# An antibody Fv against a Mur ligase C-terminal domain

## The starting complex

The starting design was an antibody Fv, modelled with loops from both chains lying across a helix of a Mur ligase C-terminal domain-containing protein from Alphaproteobacteria. Residues are numbered sequentially along each chain.

Target: MGKIGSVSFVNDSKATNAEAAEKALTSFENIFWIAGGREKAGGIASLEPHFGRISRAFLIGEARDSFAKTLTGGVPTVLCENLAQATVAAAEAARRAGGDAVVLLSPAAASFDQFTSFEVRGDTFRDAVTTLIAETK

Starting Fv: VH: EVQLVESGGGLVQPGGSLRLSCAASGFTDDYYSFHWVRQAPGKGLEWVASIDTSSGSTSYADSVKGRFTISADTSKNTAYLQMNSLRAEDTAVYYCARDDLYTVAGDYLVYWGQGTLVTVSS VL: DIQMTQSPSSLSASVGDRVTITCRASQSIMFSLAWYQQKPGKAPKLLIYSAIFLASGVPSRFSGSRSGTDFTLTISSLQPEDFATYYCQQFYDDPSTFGQGTKVEIK

Predicted complex (target, then binder):
Amino acid sequence: MGKIGSVSFVNDSKATNAEAAEKALTSFENIFWIAGGREKAGGIASLEPHFGRISRAFLIGEARDSFAKTLTGGVPTVLCENLAQATVAAAEAARRAGGDAVVLLSPAAASFDQFTSFEVRGDTFRDAVTTLIAETK
Amino acid sequence: EVQLVESGGGLVQPGGSLRLSCAASGFTDDYYSFHWVRQAPGKGLEWVASIDTSSGSTSYADSVKGRFTISADTSKNTAYLQMNSLRAEDTAVYYCARDDLYTVAGDYLVYWGQGTLVTVSS
Amino acid sequence: DIQMTQSPSSLSASVGDRVTITCRASQSIMFSLAWYQQKPGKAPKLLIYSAIFLASGVPSRFSGSRSGTDFTLTISSLQPEDFATYYCQQFYDDPSTFGQGTKVEIK
Repeated sequence: MGKIGSVSFVNDSKATNAEAAEKALTSFENIFWIAGGREKAGGIASLEPHFGRISRAFLIGEARDSFAKTLTGGVPTVLCENLAQATVAAAEAARRAGGDAVVLLSPAAASFDQFTSFEVRGDTFRDAVTTLIAETK
Repeated sequence: EVQLVESGGGLVQPGGSLRLSCAASGFTDDYYSFHWVRQAPGKGLEWVASIDTSSGSTSYADSVKGRFTISADTSKNTAYLQMNSLRAEDTAVYYCARDDLYTVAGDYLVYWGQGTLVTVSS
Repeated sequence: DIQMTQSPSSLSASVGDRVTITCRASQSIMFSLAWYQQKPGKAPKLLIYSAIFLASGVPSRFSGSRSGTDFTLTISSLQPEDFATYYCQQFYDDPSTFGQGTKVEIK
């Protein structure tokens, strides 16, 4: 959905559980992963085989502490208050890391703790990314 | 409780050497960076050096390149600043600082020590 | 190296005043800027990170904003405890650099 240099931005806000997020996670490498929301049964434990694709996770919502525990020792994590903070933080980290990095919103959780729908969550991410891209021009 | 404690400051003659230490305690994260920031008496802040403890990557201000070396011993949670060929203009309070990836992504300096004074004088 | 030009170098204001301090970067740094407060004899304290986000425990009267390469720290209603020197710092590229500082004095 957009680029800043070698950093791509992927909006997968519809991923409201781990199974849905798996598809996006397996499509990319060097992922700066934005995840969290209202946790579903099983959390993100089933995604462990894919943790190696994730360079850092930026955690939001009610599930952020639970997801951080699951990611401990496998993926560096950052606890964020909201999606706007997470988006800026992920973009900064991805730029400094270099390579073909991907900032991925694939929350593996429901949106209702912070948003009225997953479409609104996706729109919030798109707006943040649009602002970041405009500021580089 | 999270704490950074600097030590090793003191009086040294021009051309001399000094090694500063920054002991970190209360941290549980695996990925972090140490920074040294100095402040000459009555002056502003000057970033000096950083080390990323996971990669070992270091960076230096132009004013200290070739004279100062930052290092870390992760088994002791301690950073060091080896200062060689000291000059009068290196006189400053030296602060150790580090990030907090739990609350802030990037190199933003969340935690600071109390500072240790280095005086370079004949 | 990226230069951070901070203004004003000092100011005096009354309790309750709205205070603004600016930092200008010599090139684009996106949002990679922090604001710090330093009181005499103390280490700096992080106020704002990523140009616009308030650090934990910092009063809501502090805010940060960005317009291109111009960054602003605002204190909406100055309090007696806000007497301090304020610094910006960029984290976009190495070497990281600070502004020269702004001393805020309370009348």

Heavy-chain Y108 and light-chain S32 and S50 converged on target E92 with hydrogen bonds. Farther along the helix, target R95 and R96 met the CDR-L3 backbone and formed salt bridges with light-chain D93 and D94 and heavy-chain D107. Light-chain F31 and F53 covered target V88, while heavy-chain A105 lay against target F58, V78 and A89.

All structures and binding effects here were computed and would need confirming at the bench. Each variant was compared with its parent, the best design up to that point.

## Target E92 and its surroundings

The predicted outcome of heavy-chain Y108L was a large loss of binding. The tyrosine had hydrogen-bonded to target E92, and the variant could not be placed reliably on the target. Leucine has neither a hydroxyl to offer the carboxylate nor a flat ring, and either absence could have mattered.

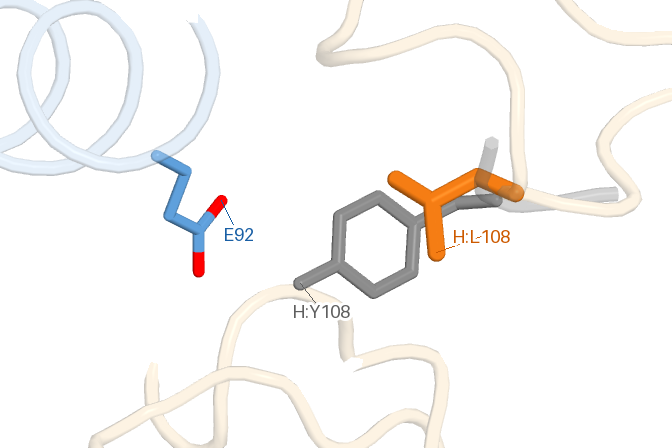
Heavy-chain Y108L overlaid on the parent's pose near target E92, with the old side chain gray, the new one orange and target residues blue. Throughout, dashed lines are the polar contacts of just the one model drawn; the text counts only contacts that most of the models share.

Heavy-chain Y31F/A105P with light-chain S32R/F53L was expected to bind far more weakly than the parent. The original residues had touched, respectively, target P76, the F58/V78/A89 patch, E92, and Q85 and V88. With no dependable binding mode to inspect, I could not apportion the damage.

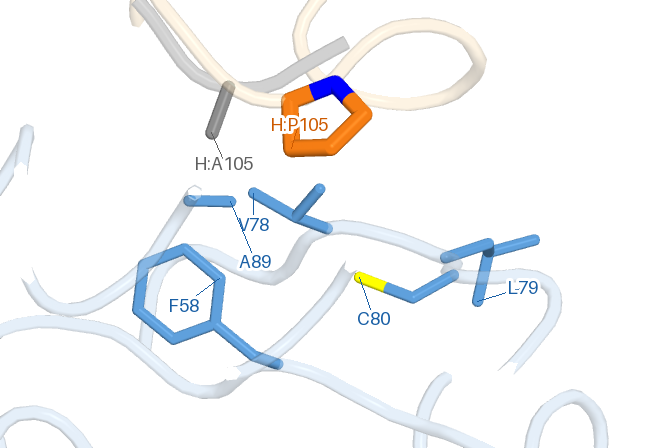
Heavy-chain A105P overlaid on the parent's pose, with target F58, V78, L79, C80 and A89.

In the modelled complex, light-chain F53L alone bound much less favorably. The phenylalanine had rested on target Q85 and V88, and the leucine variant had no well-defined position. A broad aromatic face apparently suited this helix surface better than a branched aliphatic group. This change might have been enough to sink the previous variant too.

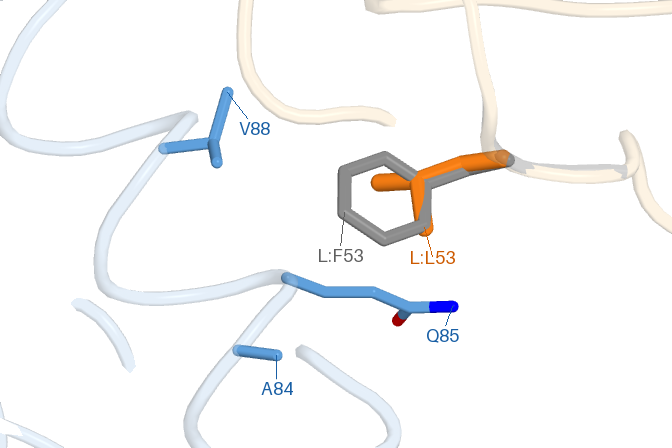
Light-chain F53L overlaid on the parent's pose, with target A84, Q85 and V88.

For heavy-chain L101F with light-chain M30E/S50T/Y92T, the prediction was much poorer binding. Heavy-chain L101 had only grazed the target strands, but light-chain M30 had contacted target T136, S50 had bonded to target E92, and Y92 had engaged target R95 and R96. The modelled arrangement was too uncertain to show which change was responsible.

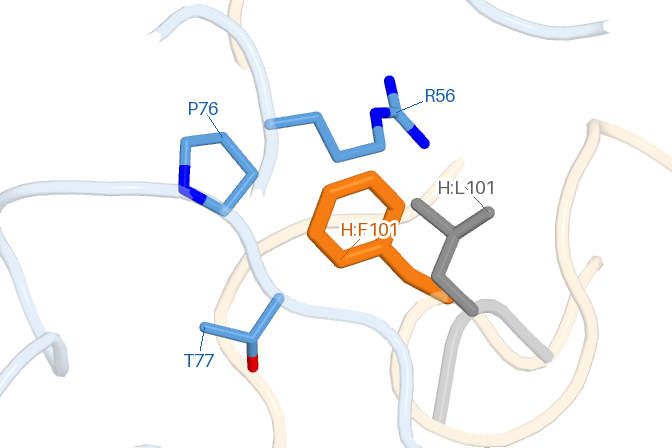
Heavy-chain L101F beside target R56, P76 and T77.

Heavy-chain Y102P/Y108F brought a steep drop in computed binding. Y102 had brushed target T77 to L79, and Y108 had bonded to target E92. No convincing complex emerged. Keeping a ring at 108 without its hydroxyl did not preserve the interface here, although the proline could also have distorted CDR-H3.

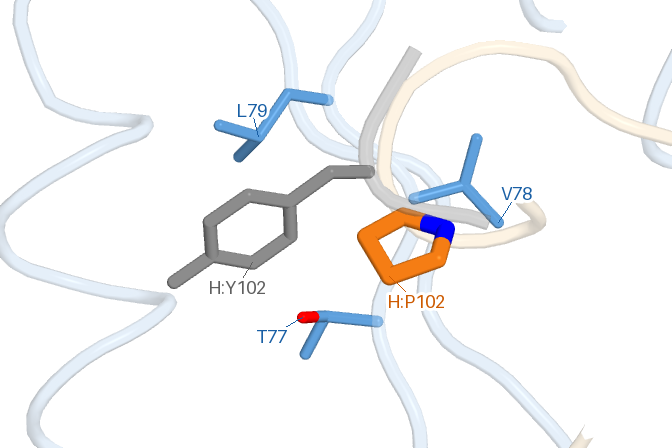
Heavy-chain Y102P beside target T77, V78 and L79.

The predicted result of light-chain S28R/S32T/Y49R/F53H was a large loss. S28 and Y49 had made only glancing contact with target E135 and Q85, whereas S32 had bonded to target E92 and F53 had covered target Q85 and V88. Disturbing those last two was a plausible cause, but the unreliable placement left that open. The starting design remained the parent.

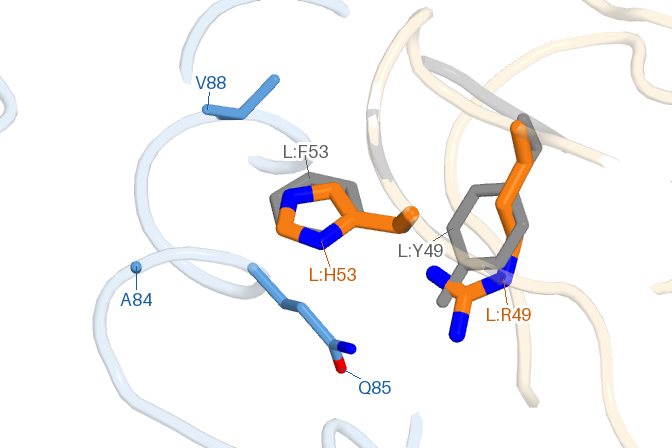
Light-chain F53H and Y49R overlaid on the parent's pose, with target A84, Q85 and V88.

## Target R95, R96 and the neighboring helix surface

Heavy-chain D107F with light-chain Y92F was expected to bind more strongly, and became the parent. Heavy-chain 107 exchanged its salt bridge to target R96 for packing against E92 and R96. Light-chain F92 kept the packing and backbone hydrogen bond to target R95 but lost the bond to R96. Heavy-chain V104 also settled against target V78 and C80, and Y108 against target E92.

An exposed salt bridge often contributes little, since water solvates both partners well, while an arginine offers a sizeable surface to an aromatic ring. That could explain the gain, though neither change was tested alone.

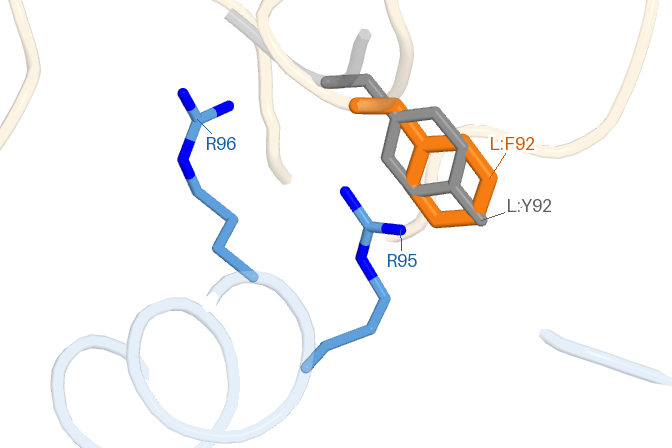
Light-chain Y92F beside target R95 and R96.

Light-chain F31L/S96Y bound more favorably in the model and was carried forward. The leucine retained the phenylalanine's contacts with target V88 and L132 but gave up T131. At light-chain 96, where serine had made no consistent contact, tyrosine reached target R96. Further covering that arginine may have helped, but so might a better fit of the leucine.

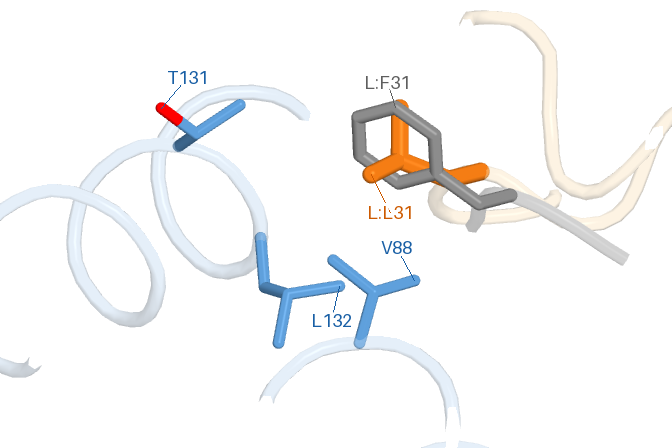
Light-chain F31L beside target V88, T131 and L132.

Light-chain I29F/F91Y gave poorer predicted binding. Position 29 stayed peripheral, near target E135 and now T136, and position 91 kept its backbone bond to target R96. The Fv as a whole shifted, however. Heavy-chain Y102 and A105 and light-chain M30 found new contacts with target V78, R96 and E92, respectively, while heavy-chain V104 left target C80 and Q85 and Y108 lost its hydrogen bond to target E92. The added bulk may have displaced the loops from more valuable interactions.

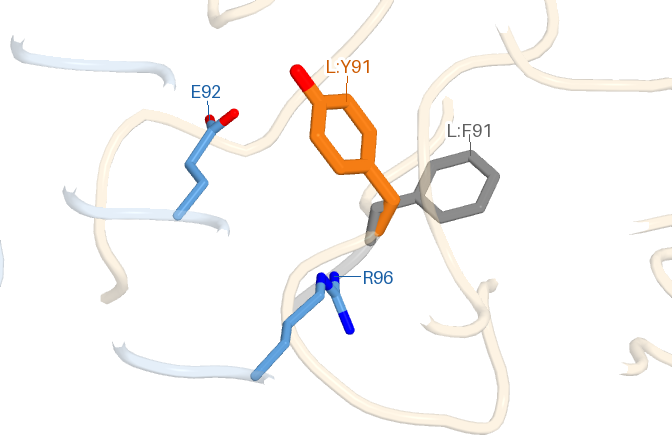
Light-chain F91Y beside target E92 and R96.

## The strand at target V78 and the helices beside it

Heavy-chain V104H with light-chain F53Y caused a large fall in computed binding. Valine had sat against target C80 and Q85, whereas histidine only skimmed V78. Light-chain Y53 kept target Q85 but lost V88. The Fv moved, bringing heavy-chain Y102 onto target L79 but separating heavy-chain F107 from target E92 and light-chain L31 from target L132. This variant alone could not distinguish the two changes.

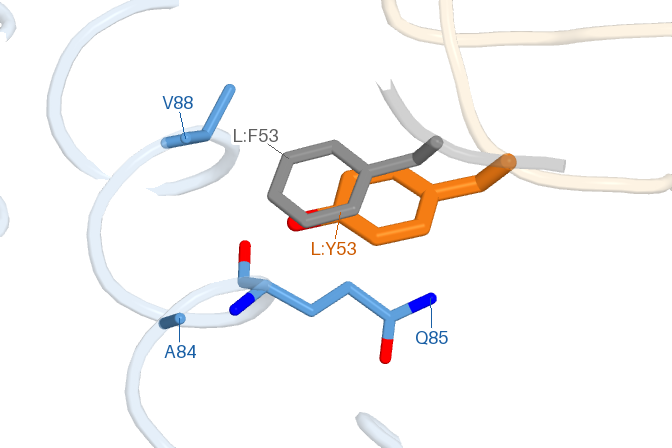
Light-chain F53Y beside target A84, Q85 and V88.

The predicted outcome of heavy-chain V104P was an improvement, and it became the parent. Proline kept the contacts with target C80 and Q85 and added V78, while heavy-chain F107 traded its contact with target E92 for one with A93. The compact, nonpolar ring presumably fitted the space between strand and helix, and may also have stiffened CDR-H3 in a useful shape.

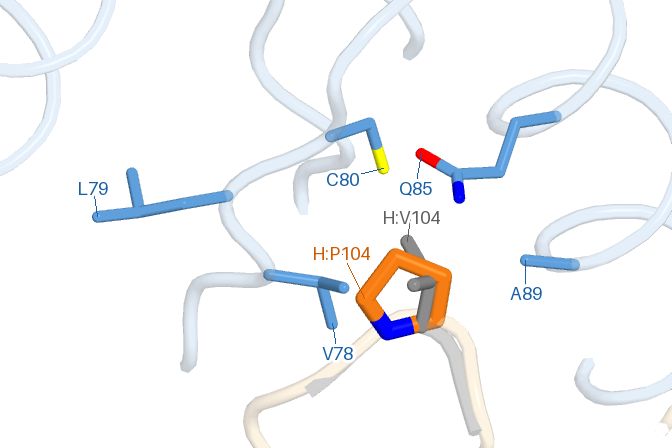
Heavy-chain V104P among target V78, L79, C80, Q85 and A89.

Heavy-chain L101Y with light-chain M30W/A55L/F91V was expected to bind more strongly and was adopted. Where heavy-chain L101 had hardly reached the target, tyrosine packed against R56 and hydrogen-bonded to it, including through the backbone. Heavy-chain Y102 paired backbone to backbone with target L79, and Y31 regained target P76, although F107 left target A93.

Light-chain M30 had by now come to lie on target I4 and L132, and the larger tryptophan extended that coverage to A91 and R95. Light-chain V91 preserved the bond to target R96, as a backbone interaction can, and position 55 made no lasting contact before or after. The two new aromatics were the likeliest contributors, but neither was isolated.

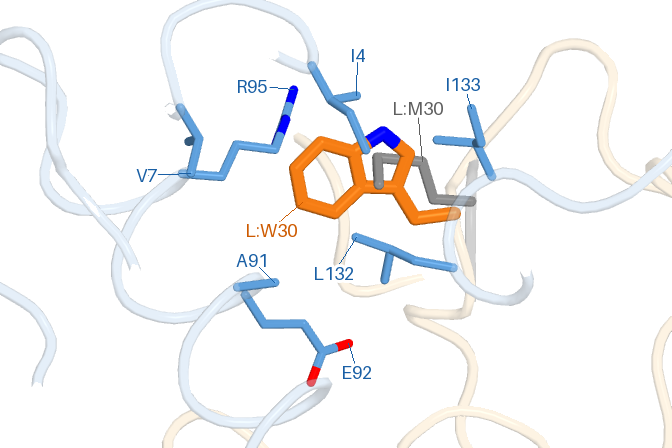
Light-chain M30W among target I4, V7, A91, E92, R95, L132 and I133.

Light-chain F53Y, now on its own, bound about as favorably as the parent in the model and was not kept. The ring again held target Q85 and lost V88. Set beside F53L, this suggested that the aromatic ring mattered more than the V88 contact itself. It also pointed to heavy-chain V104H as the main problem in the earlier pairing, although the parent had since changed.

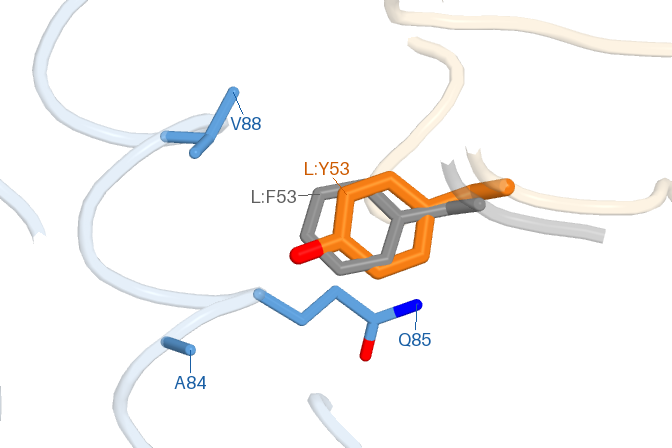
Light-chain F53Y with target A84, Q85 and V88.

For heavy-chain Y101R with light-chain S50P, the prediction was much poorer binding. The arginine abandoned target R56, perhaps repelled by its like charge, hydrogen-bonded to T77 and packed on L79. It also took over the backbone pairing with L79 from heavy-chain Y102, which now simply lay against that residue. Light-chain P50 touched target V88 but could not replace serine's hydrogen bond to E92. Heavy-chain P104 lost target C80, and light-chain Y49 lost a hydrogen bond to target Q85. Either change could have been costly.

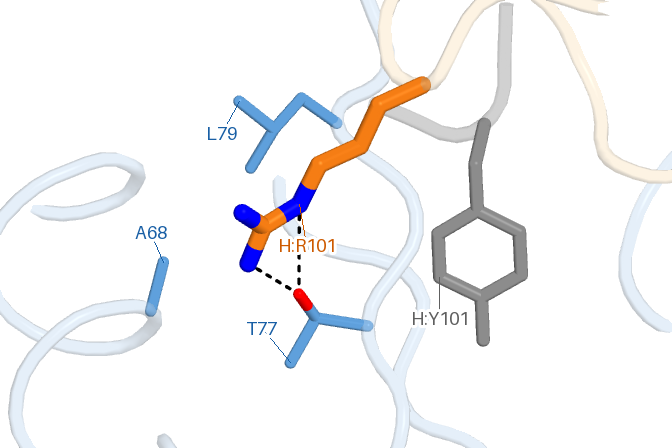
Heavy-chain Y101R with target A68, T77 and L79, the parent overlaid on the variant's pose.

Heavy-chain T103F/P104H reduced computed binding. F103 packed on target L79, which threonine had only brushed, and heavy-chain Y102 and A105 gained contacts with target L79 and A89. But H104 merely grazed target V78, giving up proline's seat on V78, C80 and Q85. The hydrogen bonds from heavy-chain Y101 to target R56 and from light-chain Y49 to target Q85 also disappeared. As before, histidine seemed too large or polar for this site, though the phenylalanine may have contributed.

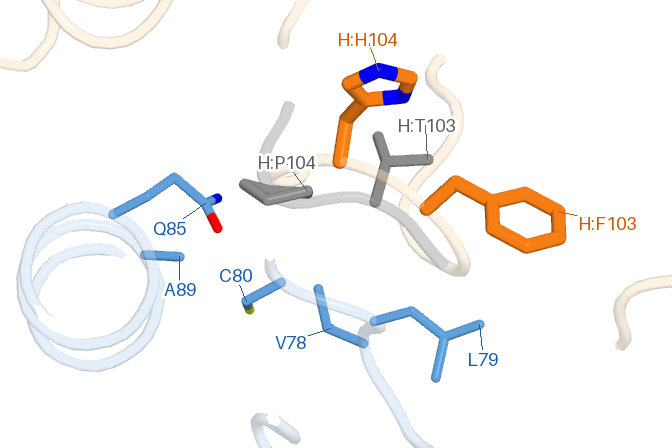
Heavy-chain T103F and P104H with target V78, L79, C80, Q85 and A89.

## The assembled interface

The best design carried heavy-chain L101Y/V104P/D107F and light-chain M30W/F31L/A55L/F91V/Y92F/S96Y. It was predicted to bind far better than the starting Fv, with a confidently modelled interface.

Final Fv: VH: EVQLVESGGGLVQPGGSLRLSCAASGFTDDYYSFHWVRQAPGKGLEWVASIDTSSGSTSYADSVKGRFTISADTSKNTAYLQMNSLRAEDTAVYYCARDDYYTPAGFYLVYWGQGTLVTVSS VL: DIQMTQSPSSLSASVGDRVTITCRASQSIWLSLAWYQQKPGKAPKLLIYSAIFLLSGVPSRFSGSRSGTDFTLTISSLQPEDFATYYCQQVFDDPYTFGQGTKVEIK

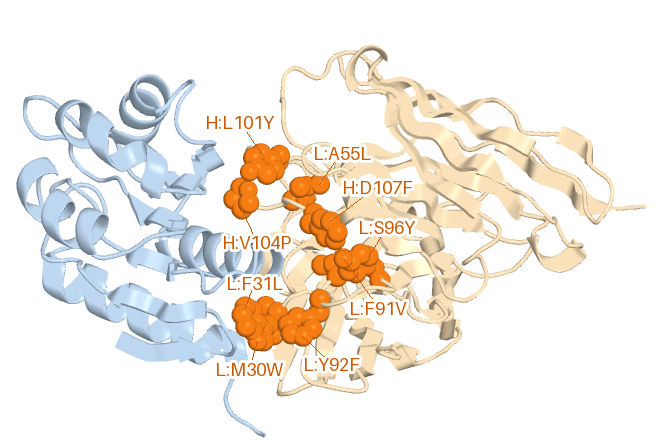
The whole final complex, with the target pale blue, the Fv pale orange and side chains that differ from the start as orange spheres.

## What the target wants

The predictions favored keeping target E92 supplied with hydrogen-bond donors: tyrosine at heavy-chain 108 and serines at light-chain 32 and 50. Around target R95 and R96, they favored aromatic packing from heavy-chain F107 and light-chain F92, backbone bonds from light-chain 91 and 92, and the retained salt bridge from light-chain D93. Target Q85 and V88 suited phenylalanine or tyrosine at light-chain 53, while light-chain W30 and L31 covered the nonpolar patch around target L132. Along the strands, the preferred arrangement had heavy-chain Y101 on target R56, the Y102 backbone paired with target L79, and a compact proline at heavy-chain 104.

The clearest changes to avoid were leucine at heavy-chain 108 or light-chain 53, each of which alone sharply weakened predicted binding. Histidine at heavy-chain 104, arginine at heavy-chain 101, replacements of the serines facing target E92, and extra bulk at light-chain 29 and 91 also looked unfavorable, though these were only seen alongside other changes.